User: The target is the SMODS and SLOG-associating 2TM effector domain-containing protein from Gammaproteobacteria.

Target sequence: MYQNRYWNQLKELKVHVFYLQNYAVQQQQYDQWINIFLAVTSSTSIAAWAVWKDYQFAWALIIAASQVITAVKPLLPYRKRMAALNSLGDEISKLSLSSERDWYFVAEGKWTEEEIHKRWSDLKEKSFAAERKCLSGIALPKNRSALEKAQEEADLYLESTYQ

Starting minibinder: SKELKEEVAELLDTLSEILTEYADNDEYLKSIVSALKKAAKSANEKDLKIGIKILKKIIKIFENI

This is the structural model for those sequences.
């Protein structure tokens, strides 16, 4: 039935919102830790610590890691990914909220099957358009841990909100 | 002490293997690993123990990038 299809879409949108949030937070944390590490290892304070003869190997490892990260940093598009995830997250959040607002009309039988189908189609088209716009030119790998967490968060939210 | 240096050598080989996926320039990568192996030979036991902890963490980080 079209009501169940609408509800499933509402659930998918909510999972998508949490997924994008969790993914963005993860990317932000990686980017922040990398930048903090590079800043610390390039500090003159670290150079002063390198004169400790008893810890030369430990310091060599830290400096080497900094050099490797600097060499591979162009392959780590965390900053571009964060921007795209936040932008898409904003768009999907709007659609999710709108779908929840309109659930009243679907659940209370205020809309015909045709109206439910039209709204379902409109939300699907807008979601697809948002993904195309926000993720244009961005390689975004699937993030299994973020998805698993998002599914749990969405189930908890919907269970507590709609019983 | 000898066991610690062997563990370090094994971990550095593991790191080198992981890093070959990221570097287009094997000479740069080889020079970094070689410098680390040289530093390990002159390291005392405190340095080696701390270095092993750091090296394991570095390996974990680069495995997940």
């Amino acid at each position: 039935m079209y009501q169940n299809r609408y509800w499933n879409q509402l659930k998918e949108l909510k999972v998508h919102v949490f997924y994008l949030q969790n993914y963005a937070v993860q990317q932000q944390q990686y980017d922040q830790w990398i930048n903090i590490f590079l800043a610390v290892t390039s500090s003159t304070s670290i150079a002063a610590w390198a004169v400790w003869k008893d810890y030369q190997f430990a310091w060599a490892l830290i400096i080497a890691a900094s050099q490797v990260i600097t060499a591979v940093k162009p392959l780590l598009p965390y900053r571009k990914r964060m921007a795209a995830l936040n932008s898409l997250g904003d768009e999907i959040s709007k659609l999710s909220l709108s779908s929840e607002r309109d659930w009243y009309f679907v659940a209370e039988g205020k809309w015909t099957e045709e109206e439910i189908h039209k709204r379902w189609s409109d939300l699907k088209e807008k979601s697809f358009a948002a993904e195309r716009k926000c993720l244009s030119g961005i390689a975004l790998p699937k993030n299994r841990s973020a998805l698993e967490k998002a599914q749990e968060e969405a189930d908890l939210y919907l269970e507590s909100t709609y019983q | 002490s000898k066991e610690l240096k062997e563990e370090v050598a094994e971990l550095l080989d593991t790191l080198s293997e992981i890093l070959t996926e990221y570097a287009d320039n094997d000479e740069y990568l080889k020079s970094i690993v070689s410098a680390l192996k040289k530093a390990a030979k002159s390291a005392n036991e405190k340095d080696l123990k701390i270095g092993i902890k750091i090296l394991k963490k570095i390996i974990k980080i680069f495995e997940n990038i």

Advisor: All structures and binding effects discussed here are predictions from a model, not experimental measurements.

User: What does the binder mutant N44R/F62W do?

Advisor: It is predicted to bind worse and is dropped. Binder Asn44 hydrogen-bonds to the backbone of target Asp54, and binder Phe62, in helix 3, rests against target Val68 and Ile69. The mutant cannot be placed reliably, and either larger side chain could be responsible.

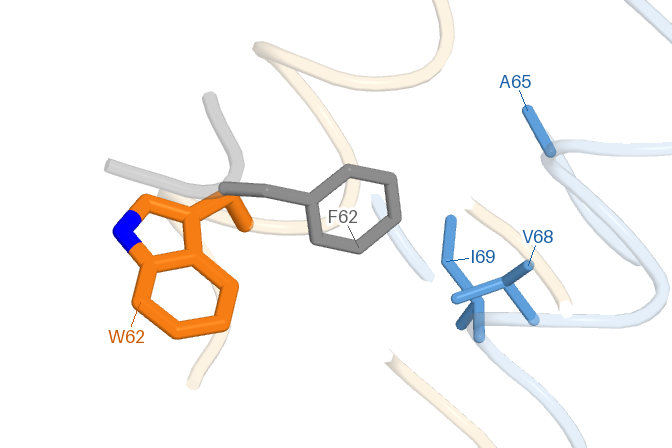
F62W overlaid on the earlier pose, with the old side chain gray, the new one orange, and target Ala65, Val68 and Ile69 blue. These views use one predicted model apiece and draw its polar contacts as dashes; the discussion ignores those that don't recur across predictions.

User: What about S16A/L29I?

Advisor: Predicted affinity is about the same, so the starting design stays. These positions, in binder helices 1 and 2, make no lasting contact with the target before or after.

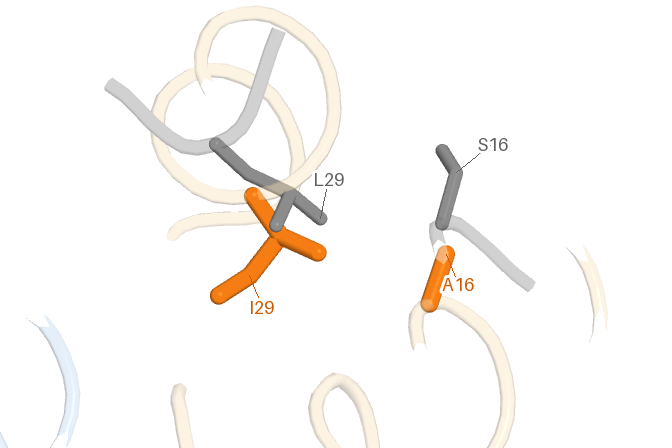
S16A and L29I, with no target residue near enough to show.

User: And I54Q/I65T?

Advisor: The pair is computed to be unfavorable and is discarded. Binder Ile54, in helix 3, sits against target Ala58, Leu61 and Ile62, while the binder's terminal Ile65 meets target Leu76. Polar replacements may suit these greasy surfaces poorly, though the mutant's placement is uncertain.

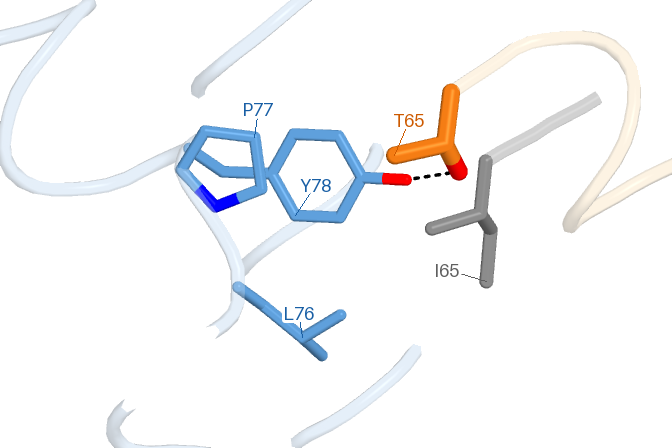
I65T beside target Leu76, Pro77 and Tyr78.

User: How does L29F/L36Q fare?

Advisor: It is predicted to improve binding and becomes the best design so far. In binder helix 2, Phe29 reaches target Val68, Ala71 and Val72, a hydrophobic patch that leucine did not engage. Binder Gln36 keeps the old contacts with target Ala60, Leu61 and Ala64, adding a hydrogen bond to the Leu61 backbone. Either gain, or both, could matter.

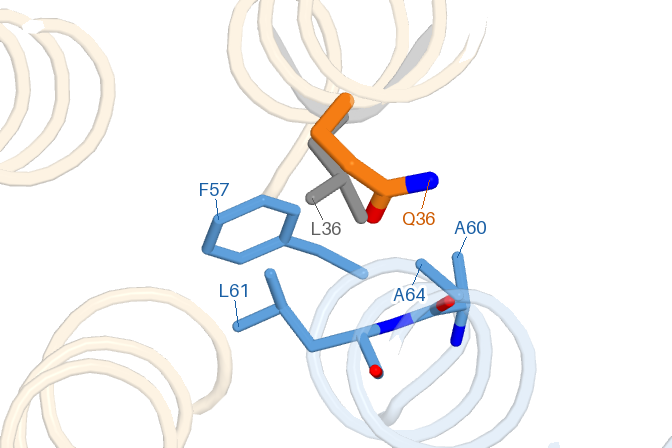
L36Q with target Phe57, Ala60, Leu61 and Ala64.

User: What happens with L4E/I50L?

Advisor: Predicted binding hardly moves, and neither edit is kept. Binder position 4 stays off the interface. In helix 3, binder Leu50 retains target Tyr55 and adds Ala58, while binder Lys46 gains a salt bridge to target Asp54. The extra contacts bring no evident benefit.

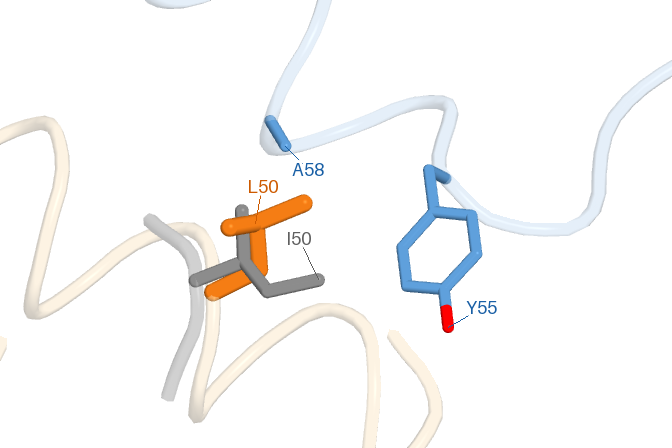
I50L next to target Tyr55 and Ala58.

User: And A43L on its own?

Advisor: It is predicted to be severely damaging and is rejected. Binder Ala43, in the loop between helices 2 and 3, lies against target Phe57. With leucine there, no dependable complex emerges, suggesting too little room for a bigger side chain.

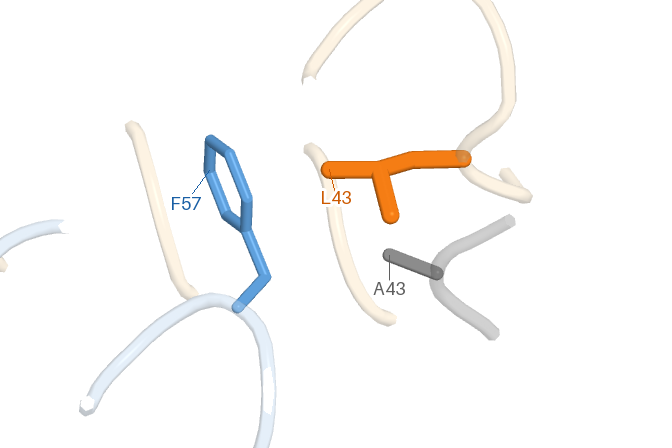
A43L beside target Phe57.

User: What does A39M/I58H do?

Advisor: Predicted affinity decreases, so the pair is left behind. In helix 2, binder Ala39 only grazes target Phe57, whereas methionine reaches Gln56, Phe57 and Ala60. In helix 3, binder His58 touches target Leu61 and Ala65, as isoleucine did. A polar ring may be unwelcome there, but the two effects cannot be separated.

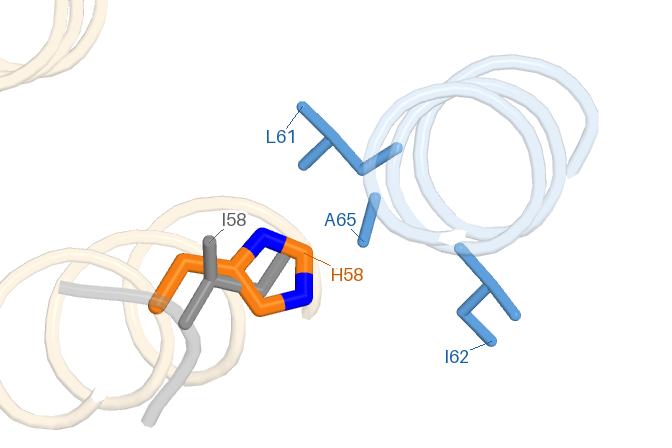
I58H with target Leu61, Ile62 and Ala65.

User: How about A43L/F62H?

Advisor: This mutant is predicted to bind far worse and is dropped. Its position on the target is unresolved. A43L alone does similar harm, so little can be learned about histidine replacing binder Phe62 against target Val68 and Ile69.

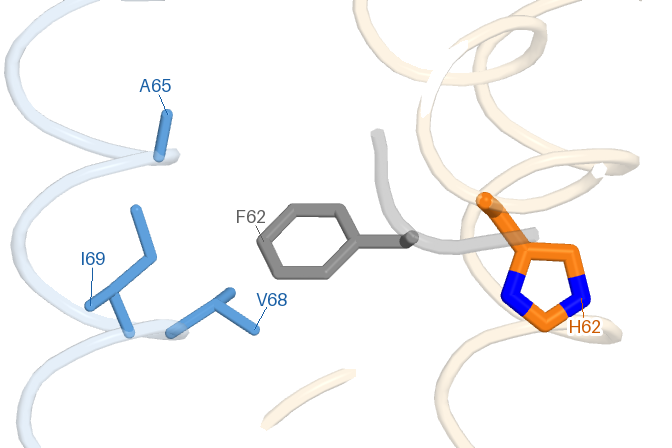
F62H overlaid on the earlier pose, near target Ala65, Val68 and Ile69.

User: What about K46E?

Advisor: It is predicted to be tolerated, without a gain, so lysine stays. In helix 3, binder Glu46 keeps the contact with target Tyr55 and hydrogen-bonds to it, while binder Ile50 picks up target Ala58. Charge seems to matter little here.

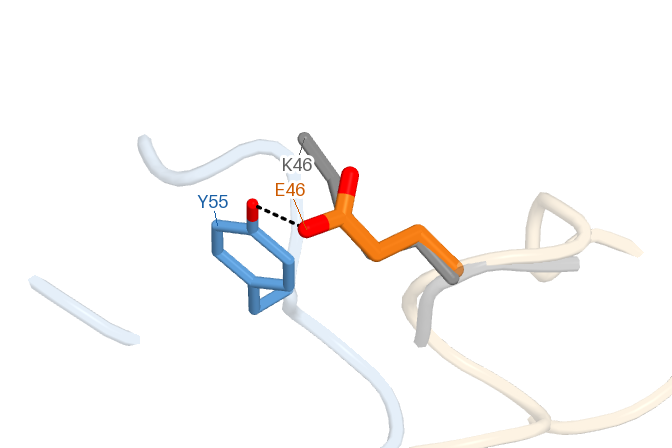
K46E beside target Tyr55.

User: And A39I/I61F?

Advisor: The pair is predicted to be advantageous and joins the best design so far. Binder Ile39 settles against target Phe57, which alanine only brushed. In helix 3, binder Phe61 reaches target Ile34 and Ile69, where isoleucine had no consistent partner. Binder Gln36 also gains a hydrogen bond to the target's Ala60 backbone. Broader hydrophobic coverage plausibly helps, though neither edit is tested alone.

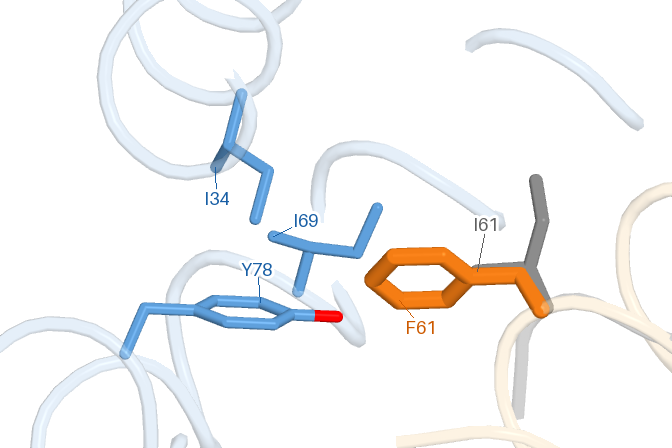
I61F with target Ile34, Ile69 and Tyr78.

User: What does F29Y change?

Advisor: The computed effect is neutral, and phenylalanine remains. Binder Tyr29 covers the same target Val68, Ala71 and Val72, so the ring appears to serve equally well with or without a hydroxyl.

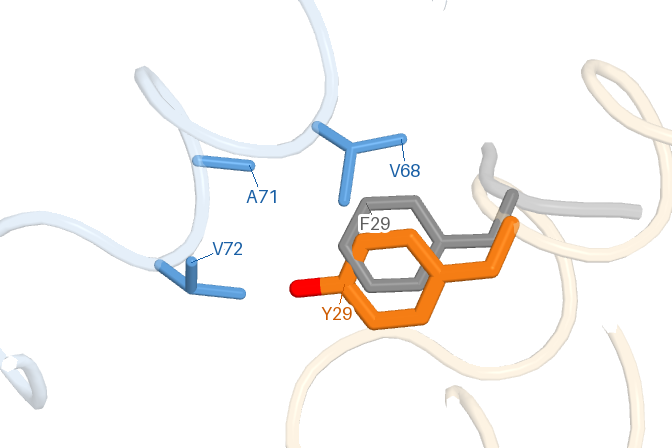
F29Y against target Val68, Ala71 and Val72.

User: What about I65P?

Advisor: Predicted affinity increases, and the edit is carried forward. Binder Ile65 touches target Leu76 and Pro77 at this stage, while proline touches only Pro77. The contacts do not explain the gain, although proline might stiffen the binder's tail.

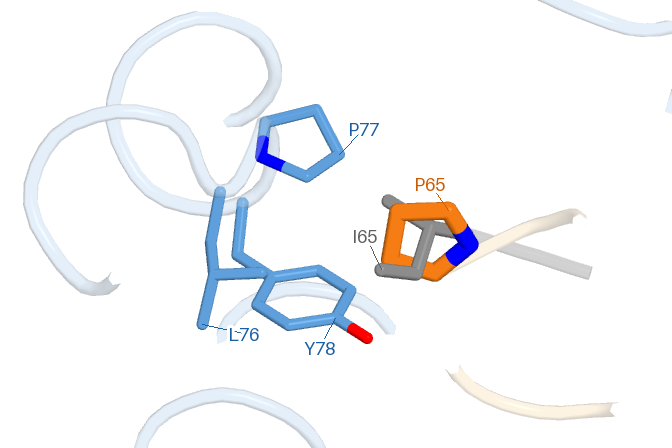
I65P near target Leu76, Pro77 and Tyr78.

User: And V8I?

Advisor: Binding is predicted to stay much the same, so valine is retained. Both side chains contact target Phe57 from binder helix 1, and the extra carbon seems to add nothing.

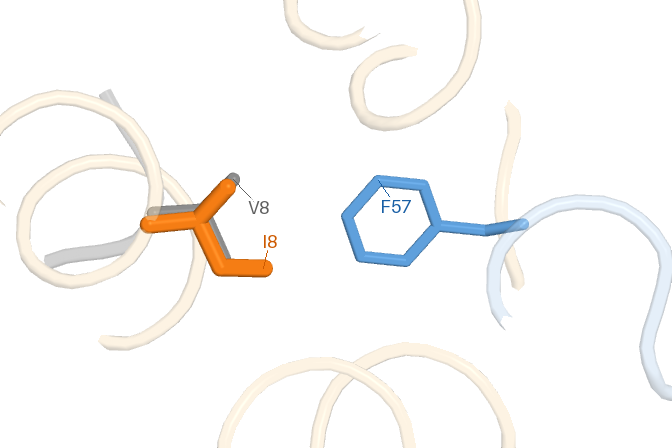
V8I beside target Phe57.

User: How does Y28Q/A40F fare?

Advisor: It is computed to be strongly unfavorable and is discarded. In helix 2, binder Tyr28 skims target Gln67 and Ala71, and binder Ala40 sits against target Phe57. The mutant has no trustworthy placement. Crowding at Phe57 is plausible, but losing the tyrosine could also contribute.

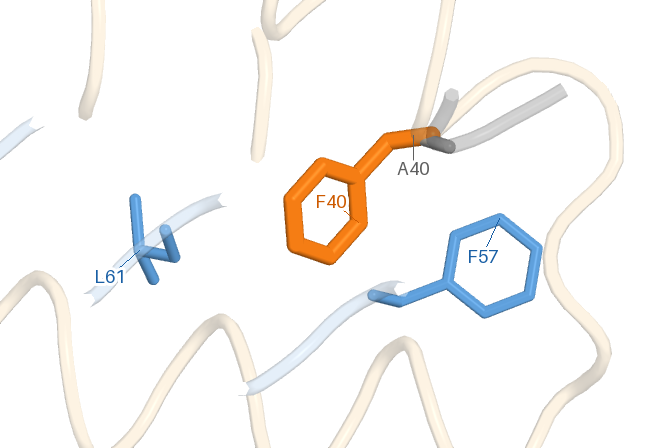
A40F with target Phe57 and Leu61.

User: What about E21S/A23S?

Advisor: Predicted affinity is essentially unchanged, and the edits are not adopted. Binder positions 21 and 23, in helix 1 and the following loop, engage the target in neither version.

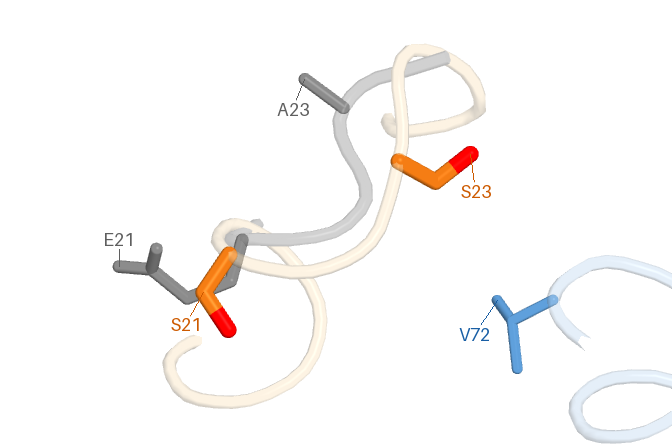
E21S and A23S, with target Val72.

User: And Y22M/A35E?

Advisor: The pair is predicted to be tolerated but no better, and is not kept. In the binder's first loop, Tyr22 touches target Val72 and Leu75, while methionine keeps only Val72. Binder position 35, in helix 2, stays off the interface. Binder Phe29 also loses target Val68 and Ala71, and binder Ile32 loses target Ala64. Why this costs so little is unclear.

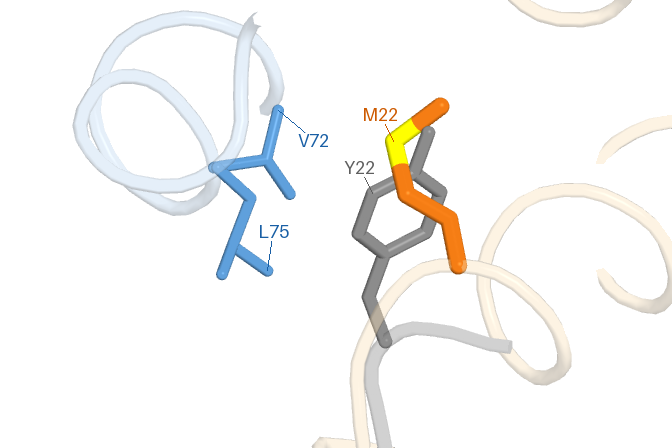
Y22M near target Val72 and Leu75.

User: What does D47A/F61K do?

Advisor: It is predicted to impair binding severely and is rejected. Binder Asp47, in helix 3, touches target Tyr55 and Phe57 and hydrogen-bonds to the backbone of Gln56, Phe57 and Ala58, which alanine's side chain cannot do. Lysine puts a charge where binder Phe61 meets target Ile34 and Ile69. Either could explain why no credible complex is found.

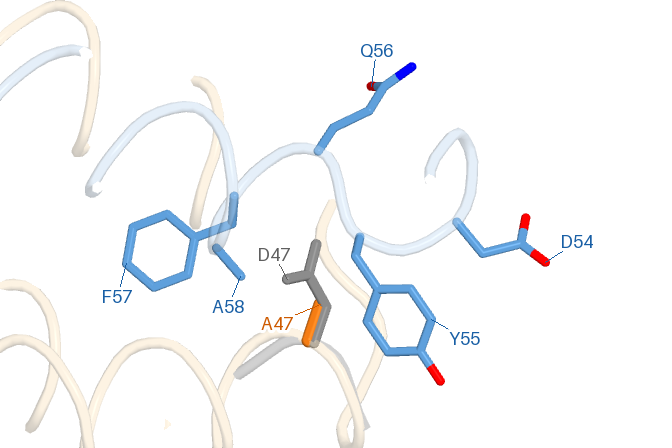
D47A overlaid on the earlier pose, with target Asp54, Tyr55, Gln56, Phe57 and Ala58.

User: How about Y28H/N44A?

Advisor: Predicted affinity decreases sharply, so both edits are dropped. Binder Ala44 loses the loop's hydrogen bond to the target's Asp54 backbone, and binder His28 loses tyrosine's light touch on target Gln67 and Ala71. Binder Tyr22, Gln36 and Ala43 also part from target Leu75, Ala64 and Phe57, respectively. The lost bond may loosen the fit, but its effect is not isolated.

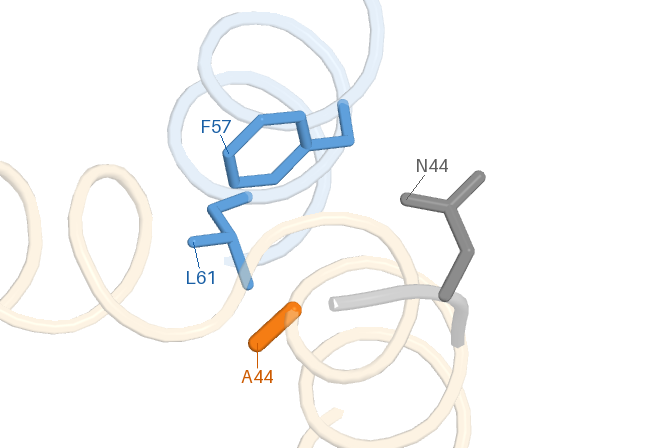
N44A with target Phe57 and Leu61, the old binder overlaid on the new pose.

User: And L19P?

Advisor: It is predicted to bind worse, and leucine stays. Binder Leu19 contacts target Val68, which proline does not. Binder Tyr22 also loses target Leu75, and binder Phe29 loses target Ala71 and Val72. Proline probably distorts helix 1 and shifts these neighbors.

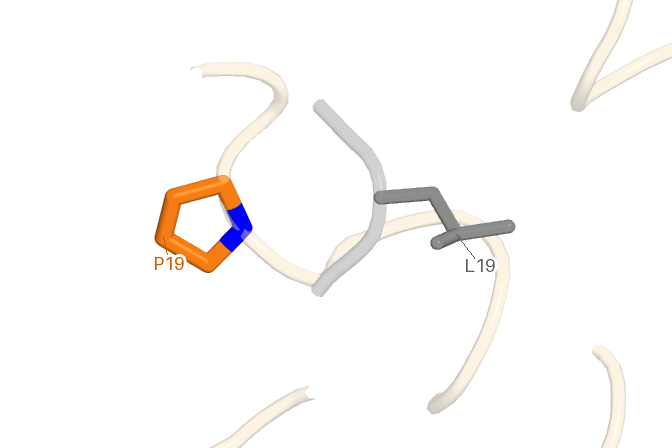
L19P, the old binder overlaid on the new pose, with no target residue near enough to show.

User: Which design comes out best overall?

Advisor: The one carrying L29F/L36Q/A39I/I61F/I65P. It is predicted to bind far better than the start, with a confidently modelled interface.

Final sequence: SKELKEEVAELLDTLSEILTEYADNDEYFKSIVSAQKKIAKSANEKDLKIGIKILKKIIKFFENP

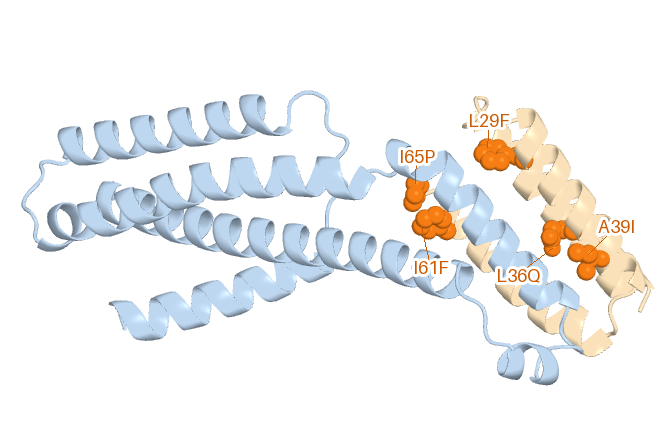
The final complex, with the target pale blue, the binder pale orange and side chains that differ from the start as orange spheres.

User: What does this target want from a binder?

Advisor: The predictions favor hydrophobic coverage of the target's helical face from Phe57 to Val72. Binder Val8, Ile39 and Leu48 gather around target Phe57, along with the small Ala40 and Ala43. Binder Ile54, Leu55 and Ile58 cover target Leu61. Farther along, binder Leu19 and aromatic rings at 29, 61 and 62 cover the patch formed by target Ile34, Val68, Ile69, Ala71 and Val72. Proline is favored at binder position 65.

The favored design's polar anchors reach the target's backbone: binder Asn44 to Asp54, Asp47 to Gln56 through Ala58, and Gln36 to Ala60 and Leu61. The case for each comes from paired edits.

The predictions argue most directly against leucine at binder position 43 and proline at 19. More tentatively, they disfavor bulk at 40, removing the side chains of Asn44 or Asp47, and polar or charged replacements at 54, 58 and 61.